The target was a tail protein from a viral metagenome.

Target sequence: MGKINVAHPDLVGGAVTALHSHAGGGGGLVSYYAESPGDDSSNSTSWQTKLSLLVEEAGDYLVQWTYELRGSSTTYHRRSRVVHASFGETELANAQMEPRDNAPVEWMACSGFRKVALAVNDTIRIDYCSENATGTAYIRYAAICIIKL

Starting antibody Fv, with its heavy chain (HC) and light chain (LC) each numbered sequentially: VH: EVQLQESGPSLVKPSQTLSLTCSVTGDSVSKNLWSWIRKFPGNKLEYMGYILFYGYTYYHPSLKSRISITRDTSKNQHYLQLSSVTTEDTATYYCANQGLLYWGEGTLVTVSA VL: DIVLTQSPATLSVTPGDSVSLSCRASQSIGSYLHWYQQKSHESPRLLIKYASTLLSGIPSRFSGSGSGTDFTLSINSVETEDFGMYFCQQSGARPLTFGGGTKLEIK

Folding the sequences together gives this model.
Amino acid sequence: MGKINVAHPDLVGGAVTALHSHAGGGGGLVSYYAESPGDDSSNSTSWQTKLSLLVEEAGDYLVQWTYELRGSSTTYHRRSRVVHASFGETELANAQMEPRDNAPVEWMACSGFRKVALAVNDTIRIDYCSENATGTAYIRYAAICIIKL
Amino acid sequence: EVQLQESGPSLVKPSQTLSLTCSVTGDSVSKNLWSWIRKFPGNKLEYMGYILFYGYTYYHPSLKSRISITRDTSKNQHYLQLSSVTTEDTATYYCANQGLLYWGEGTLVTVSA
Amino acid sequence: DIVLTQSPATLSVTPGDSVSLSCRASQSIGSYLHWYQQKSHESPRLLIKYASTLLSGIPSRFSGSGSGTDFTLSINSVETEDFGMYFCQQSGARPLTFGGGTKLEIK
């Protein structure tokens, strides 16, 4: 793979990692991991991608995610979702964070898991956005781990 | 809702570079995965490669030395370049989205002296 | 590469007939097999994903079955609009591959 433009901080933390267990021979765990731990922000009301994990091997997976979300305002919700992108998009999770009355800048942790059948070239994606363009959504510590079942 | 359209020349001389554009509406080329596929005379389909989030690419091993897939996010387009073409590269070229659910109309490219 | 072998290469039928199209994979691909229809001068159209899941808007006369290496697309009571090429495509392993196609034509 030749040189790519990697100015965006997600590429620093987004590399896919495959883990294999050798217990019991070649039938050990297959897993993939990507992360984007740095801070990103957007005032867009359209979904912005924080992290995308490419599926390289088909199968049934335990799909796990985590990230932290906050906003700049006590007025507007911050939104996030986790998406399985394949033939179309299927939301695995959708979260909206309402502002706290005295701590609009506090980070809220979001995490979860789903069992999902994944095909080669599918992606698992974490998206975020703001409810209103006058507010800013912030996201950090995003990670996706998928374990083949 | 997602629409794709290929454009580019229909005739290319051997040893030249084939260059095609895929214009996308209804989705963003900066998200997900965007593919090129070709269909040879005789109905053989070949998956050529993709461009992914952050511009990362994959190419079929048989094409790896000759293929380049790129994008311009400001124009919402992605591009195929295939260098050093021969008559064996004559095919209908398609772009497609992730999962190969939405395909472009296809463009026939003939490689001939 | 996983080879997908479709048979028969050509199937000549009269509207109203019921037919089955075969796709055989050179190694197991679970249920990661998809069926496309391509009519003359058109782009491929996805009919069935994951061996048996019918896409929205596809007539219920289409169905799919199979897993592992042997897969079948069935059309119950073929209509005149069904004539054309049918391809299977696998997403179980890299690279993605297609079958050679079955031409469904009017007798």
């Amino acid at each position: 793979m030749g040189k790519i433009n990697v100015a965006h901080p997600d590429l620093v933390g987004g590399a896919v990692t495959a883990l294999h267990s050798h217990a019991g021979g070649g039938g050990g765990l297959v897993s993939y991991y990507a992360e984007s731990p740095g801070d990103d922000s957007s005032n867009s009301t359209s979904w912005q991608t924080k992290l995308s994990l490419l599926v390289e091997e088909a199968g049934d997976y335990l799909v796990q995610w985590t990230y932290e979300l906050r906003g700049s305002s006590t007025t507007y919700h911050r939104r996030s979702r986790v998406v399985h992108a394949s033939f179309g998009e299927t939301e695995l999770a959708n979260a909206q964070m309402e502002p706290r009355d005295n701590a609009p800048v506090e980070w809220m942790a979001c995490s979860g898991f789903r069992k999902v059948a994944l095909a080669v070239n599918d992606t698992i994606r974490i998206d975020y956005c703001s409810e209103n363009a006058t507010g800013t959504a912030y996201i950090r510590y995003a990670a996706i781990c998928i374990i083949k079942l | 809702e997602v629409q794709l359209q290929e454009s580019g020349p229909s005739l290319v001389k051997p040893s030249q570079t084939l260059s095609l554009t895929c214009s996308v509406t209804g989705d963003s080329v900066s998200k997900n995965l965007w593919s090129w596929i070709r269909k040879f005379p005789g109905n053989k389909l070949e998956y050529m490669g993709y461009i992914l989030f952050y511009g990362y690419t994959y190419y079929h091993p048989s094409l790896k030395s000759r293929i380049s897939i790129t994008r311009d996010t400001s124009k919402n387009q992605h591009y195929l370049q295939l260098s050093s073409v021969t008559t064996e590269d004559t095919a209908t070229y398609y772009c497609a989205n992730q999962g190969l659910l939405y395909w472009g109309e296809g463009t026939l490219v003939t490689v001939s002296a | 590469d996983i080879v997908l072998t479709q048979s028969p290469a050509t199937l000549s039928v009269t509207p109203g007939d019921s037919v089955s199209l075969s796709c055989r994979a050179s190694q197991s691909i679970g249920s990661y097999l998809h069926w496309y229809q391509q009519k003359s001068h058109e782009s491929p159209r996805l009919l069935i994903k994951y061996a048996s899941t019918l896409l929205s808007g596809i007539p219920s006369r289409f169905s799919g079955s199979g897993s592992g290496t042997d897969f079948t697309l069935s059309i119950n009571s073929v209509e005149t609009e069904d004539f054309g090429m049918y391809f299977c495509q696998q997403s179980g392993a890299r690279p993605l591959t297609f079958g050679g196609g079955t031409k469904l034509e009017i007798k």

All structures and binding effects described here were computed, not measured.

## Step 1: LC Y32Q/S91T/L96F

LC Y32Q/S91T/L96F was predicted to compromise binding severely. In the starting design, LC Y32 lay against target A58, G59, L118 and A119 and hydrogen-bonded to the backbone of G59 and L118. LC S91 made a backbone hydrogen bond with target V120, which LC L96 also touched.

The variant could not be placed reliably on the target, so its contacts were unknown. Losing the tyrosine was a plausible cause, though no mutation was isolated. The starting sequence remained the working design.

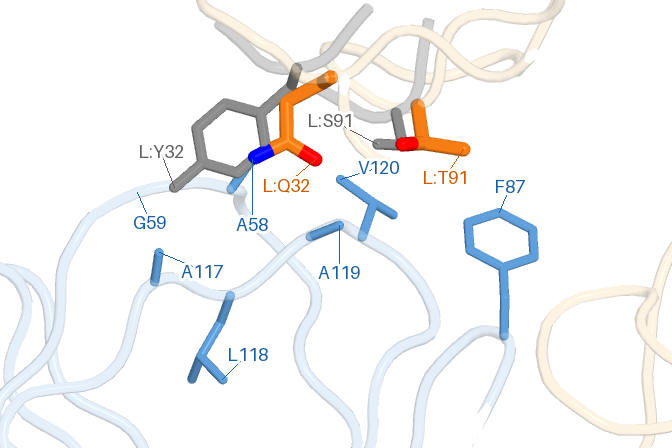
LC Y32Q and S91T near target A58, G59, L118 and V120, with old side chains in gray, new ones in orange and target residues in blue. Throughout, dashed lines are the polar contacts of just the one model drawn; the text follows the consensus of the predictions, so the two can differ.

## Step 2: HC Y56Q with LC S91A/R94L

Incorporating HC Y56Q and LC S91A/R94L reduced predicted affinity, and the set was dropped. LC R94 had formed a salt bridge with target E56, whereas leucine offered only a nonpolar contact with target V120. LC A91 kept the backbone bond to V120, and HC position 56 lost only faint contacts. Leaving LC position 94 without a polar partner may have contributed.

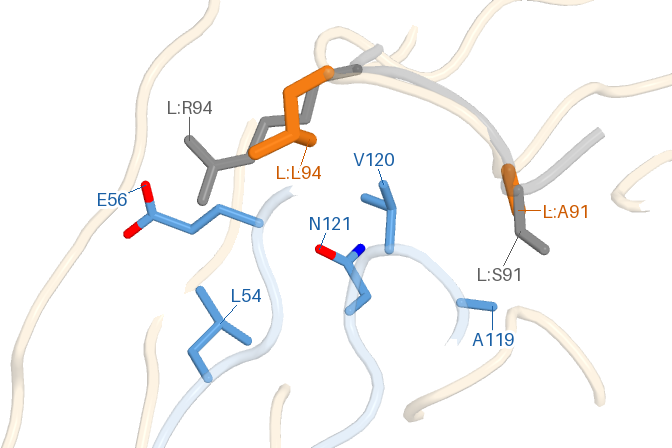
LC R94L and S91A beside target E56, V120 and N121.

## Step 3: HC L52Y

The HC L52Y variant was modelled to bind more tightly than the working design, and replaced it. In CDR-H2, leucine had simply rested on target L54. Tyrosine kept that contact, reached target S52 and T123, and hydrogen-bonded to the S52 side chain and the backbone of S52 and L54. A ring tipped with a hydroxyl apparently suited a strand offering both greasy surface and free polar groups.

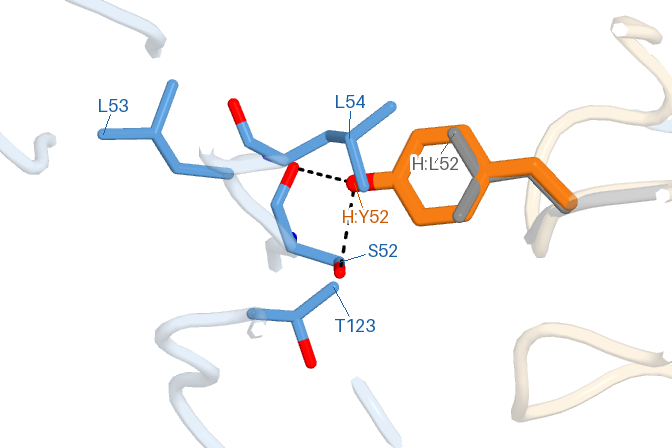
HC L52Y against target S52, L53, L54 and T123.

## Step 4: LC A93G

Set against the working design, LC A93G had roughly equivalent predicted binding and was not kept. Alanine and glycine at this CDR-L3 position both merely grazed target V120, so the methyl group seemed to contribute little.

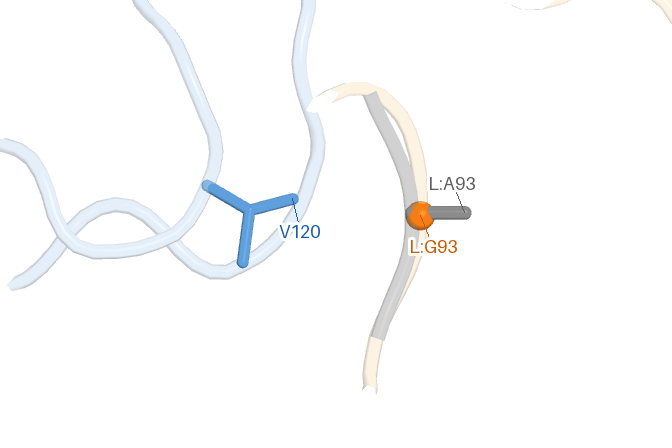
LC A93G next to target V120.

## Step 5: HC N32D

HC N32D was expected to improve binding and was carried forward. The CDR-H1 asparagine had only brushed target R125. Aspartate, similar in size but negatively charged, formed a salt bridge with it and a hydrogen bond to target T123. Next door, HC K31 gained a salt bridge with target E89.

These gains apparently outweighed the costs: HC D32 sat near the negative E89, HC K31 sat near the positive target R81 and R125, and LC R94 lost its salt bridge.

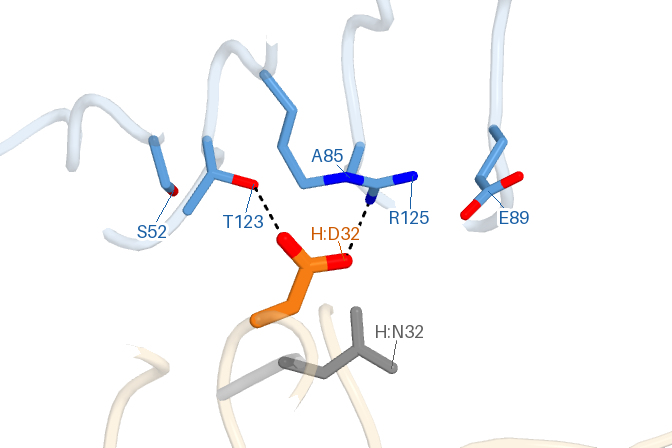
HC N32D among target E89, T123 and R125.

## Step 6: HC Y52W/Y54T with LC Y32N

Adding HC Y52W/Y54T and LC Y32N cut computed affinity sharply, so the working design stood. HC W52 covered the same target residues as tyrosine but made none of its hydrogen bonds. HC T54 gave up a bond to the target S52 backbone and touched target H8 instead. LC N32 scarcely reached the patch that tyrosine had covered. Each mutation removed hydrogen bonding to the target backbone, which probably mattered, though their shares could not be separated.

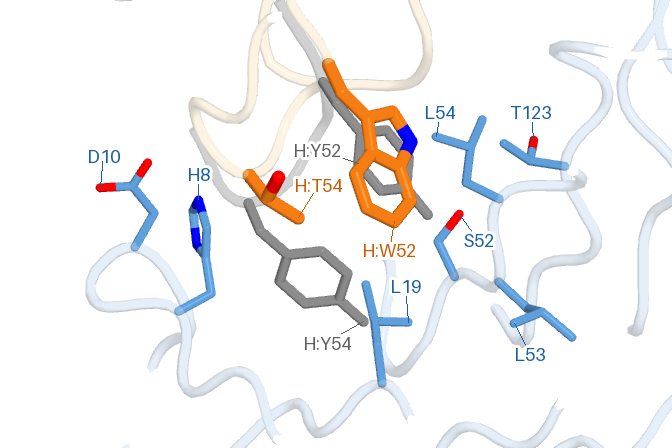
HC Y52W and Y54T near target H8, S52, L54 and T123.

## Step 7: HC V29I/F53L with LC R94N

The variant carrying HC V29I/F53L and LC R94N was predicted to bind about as tightly as the working design, and was set aside. HC position 29 made no lasting target contact either way, while HC position 53 shifted from target T49 to S52. LC N94 stayed against target V120 and traded contact with target E56 for a hydrogen bond to target N121. Gains and losses may have cancelled, or all may have been small.

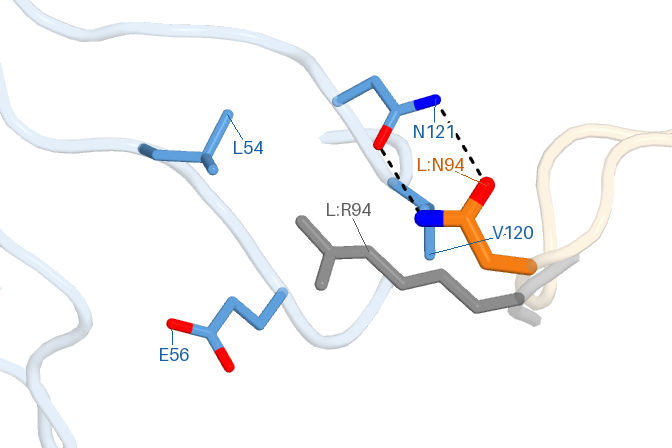
LC R94N beside target E56, V120 and N121.

## Step 8: HC Y56Q with LC G92A/R94N

With HC Y56Q and LC G92A/R94N, predicted binding was judged better, and all three entered the working design. LC N94 again hydrogen-bonded to target N121 while touching V120. HC Q56 came just within reach of target V6, and LC A92, like the glycine before it, only skimmed target A58 and V120.

The new hydrogen bond was the clearest gain, but it had also appeared in step 7 with no net benefit. The contacts did not reveal which mutation deserved the credit.

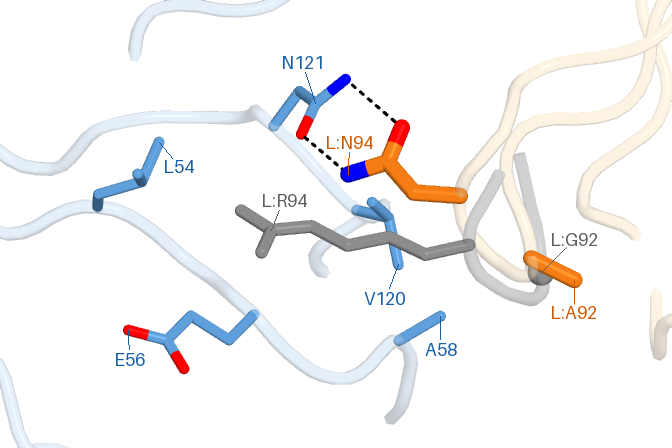
LC R94N and G92A near target A58, V120 and N121.

## Step 9: HC D32S

HC D32S was predicted to weaken binding, so aspartate stayed. Serine made no consistent target contact, giving up the salt bridge to target R125 and the hydrogen bond to target T123. HC K31 also lost its pairing with target E89. With both neutral residues, asparagine and serine, trailing aspartate, the negative charge looked like the useful feature.

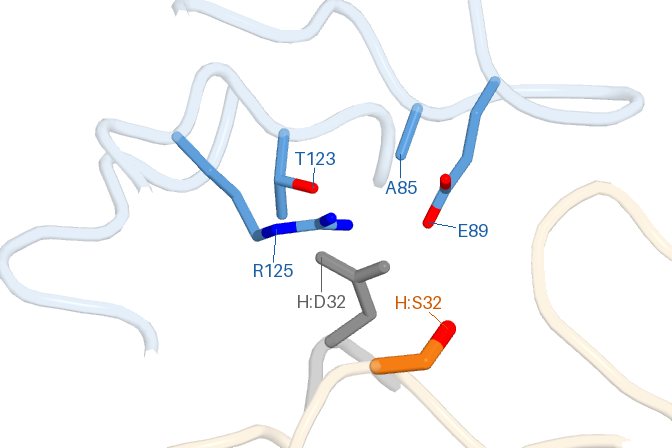
HC D32S facing target E89, T123 and R125.

## Step 10: HC Y50T/G99V with LC Y50I

Introducing HC Y50T/G99V and LC Y50I lowered modelled affinity, and none was retained. HC Y50 had leaned on target L54 and N121, but threonine hardly reached N121. LC Y50 had hydrogen-bonded to target S86 and D122 and touched F87 and A119, all of which isoleucine lost. HC V99 fitted more closely against target S86 and F87 than glycine had, seemingly too little to offset the missing tyrosines.

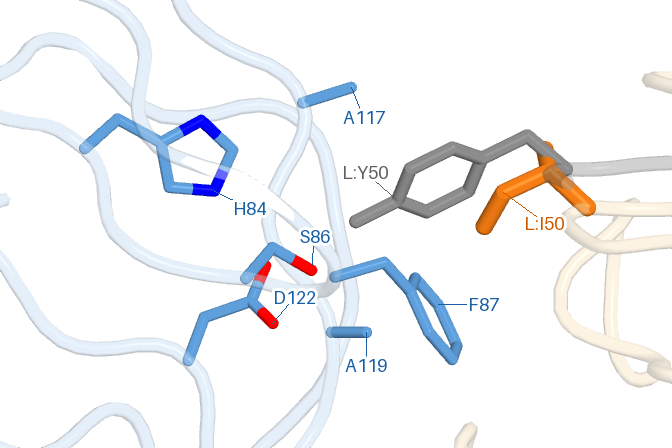
LC Y50I near target S86, F87, A119 and D122.

## Step 11: HC L101F

The HC L101F variant was computed to bind about as tightly as the working design, which kept its leucine. Either side chain at this CDR-H3 position sat against target F87, suggesting that a hydrophobic contact sufficed and an aromatic ring added little.

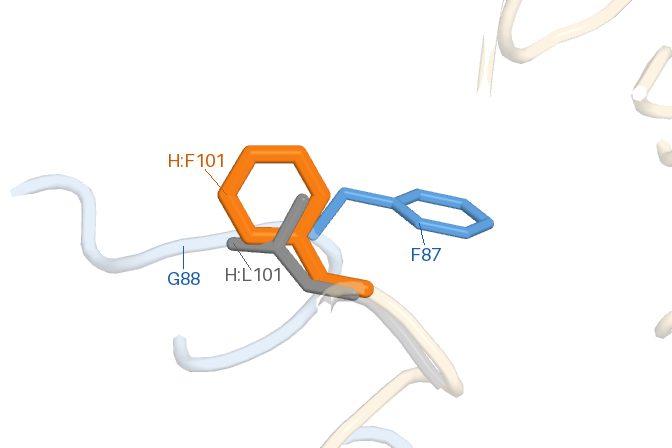
HC L101F beside target F87 and G88.

## Step 12: HC L101F with LC Y32I/N94D

Combining HC L101F with LC Y32I/N94D gave worse predicted binding, and the set was discarded. LC I32 still touched target A58 and A119 but could not supply tyrosine's hydrogen bonds. LC D94 lost the bond to target N121 and kept only glancing contacts. HC F101 lay against target F87 and G88. Since that mutation had been neutral alone, the LC changes were the likelier cause.

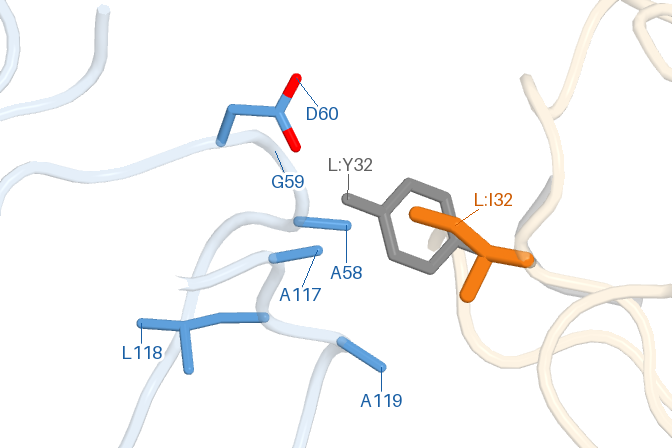
LC Y32I against target A58, G59, L118 and A119.

## Step 13: HC K31R

HC K31R was expected to leave binding essentially untouched and was not adopted. Arginine exchanged lysine's salt bridge with target E89 for a hydrogen bond to the target W47 backbone, while staying close to the similarly charged target R125. The trade appeared to be even.

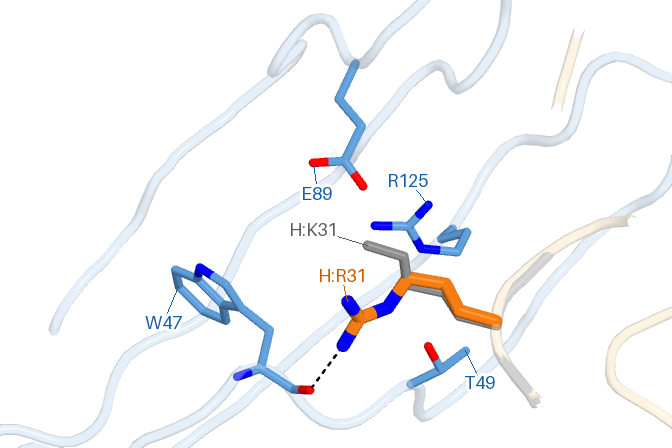
HC K31R among target W47, E89 and R125.

## Step 14: HC Y54V with LC H34R/A92I

Incorporating HC Y54V and LC H34R/A92I greatly reduced predicted affinity, and the working design stayed as it was. HC V54 lost tyrosine's contact and backbone hydrogen bond with target S52. LC R34 still touched target F87, but put a positive charge beside that hydrophobic ring. LC I92 pressed on target A58, while LC Y50 lost its bond to target S86 and LC N94 its contact with target V120. Lost hydrogen bonds and added bulk could both have played a part.

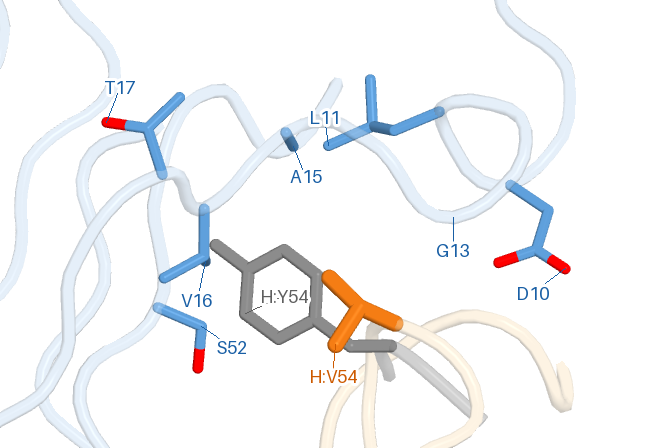
HC Y54V near target D10, V16 and S52.

## Step 15: HC Y50V

The HC Y50V variant was modelled to bind less tightly than the working design and was rejected. Tyrosine had spanned target L54 and N121, whereas valine held no stable contact. A new hydrogen bond from HC Y47 to target N121 did not make up the difference. Like threonine in step 10, valine was probably too short.

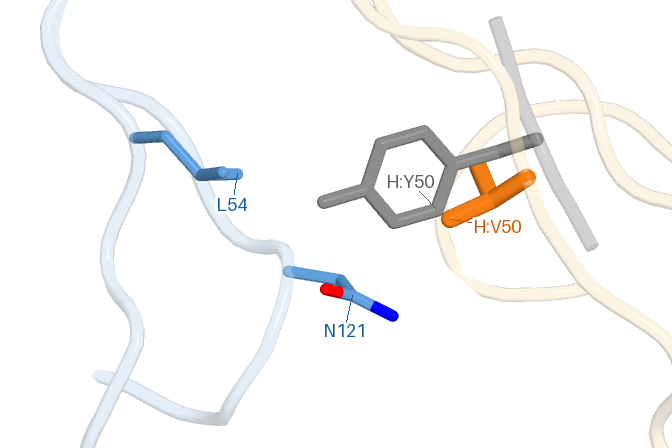
HC Y50V opposite target L54 and N121.

## The resulting design and what the target favored

The best design emerged from step 8 and carried HC N32D/L52Y/Y56Q and LC G92A/R94N. Its predicted binding was far better than that of the starting design, and its interface was modelled with confidence.

Final sequence: VH: EVQLQESGPSLVKPSQTLSLTCSVTGDSVSKDLWSWIRKFPGNKLEYMGYIYFYGQTYYHPSLKSRISITRDTSKNQHYLQLSSVTTEDTATYYCANQGLLYWGEGTLVTVSA VL: DIVLTQSPATLSVTPGDSVSLSCRASQSIGSYLHWYQQKSHESPRLLIKYASTLLSGIPSRFSGSGSGTDFTLSINSVETEDFGMYFCQQSAANPLTFGGGTKLEIK

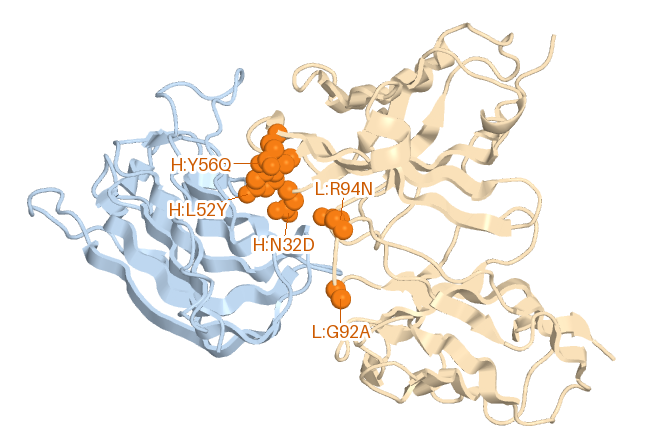
The whole final complex, with the target in pale blue, the binder in pale orange and the side chains that differ from the start as orange spheres.

Above all, the predictions favored tyrosines that combined surface contact with hydrogen bonding: HC Y52 and Y54 along the target strand around S52, LC Y32 at target G59 and L118, and LC Y50 at target S86 and D122. Of these, only HC Y52 was tested alone. Single mutations also supported a negative charge at HC position 32, facing target R125, and a long-reaching ring at HC position 50, over target L54 and N121.

Target F87 accepted either leucine or phenylalanine at HC position 101. At LC position 94, the favored design used a neutral amide to bond with target N121, though its individual benefit remained uncertain. Conservative swaps at HC position 31 and LC position 93 made little difference. The changes to avoid, by these predictions, were neutralizing HC D32 and replacing the tyrosines that carried the interface with side chains lacking their reach or their hydrogen bonds.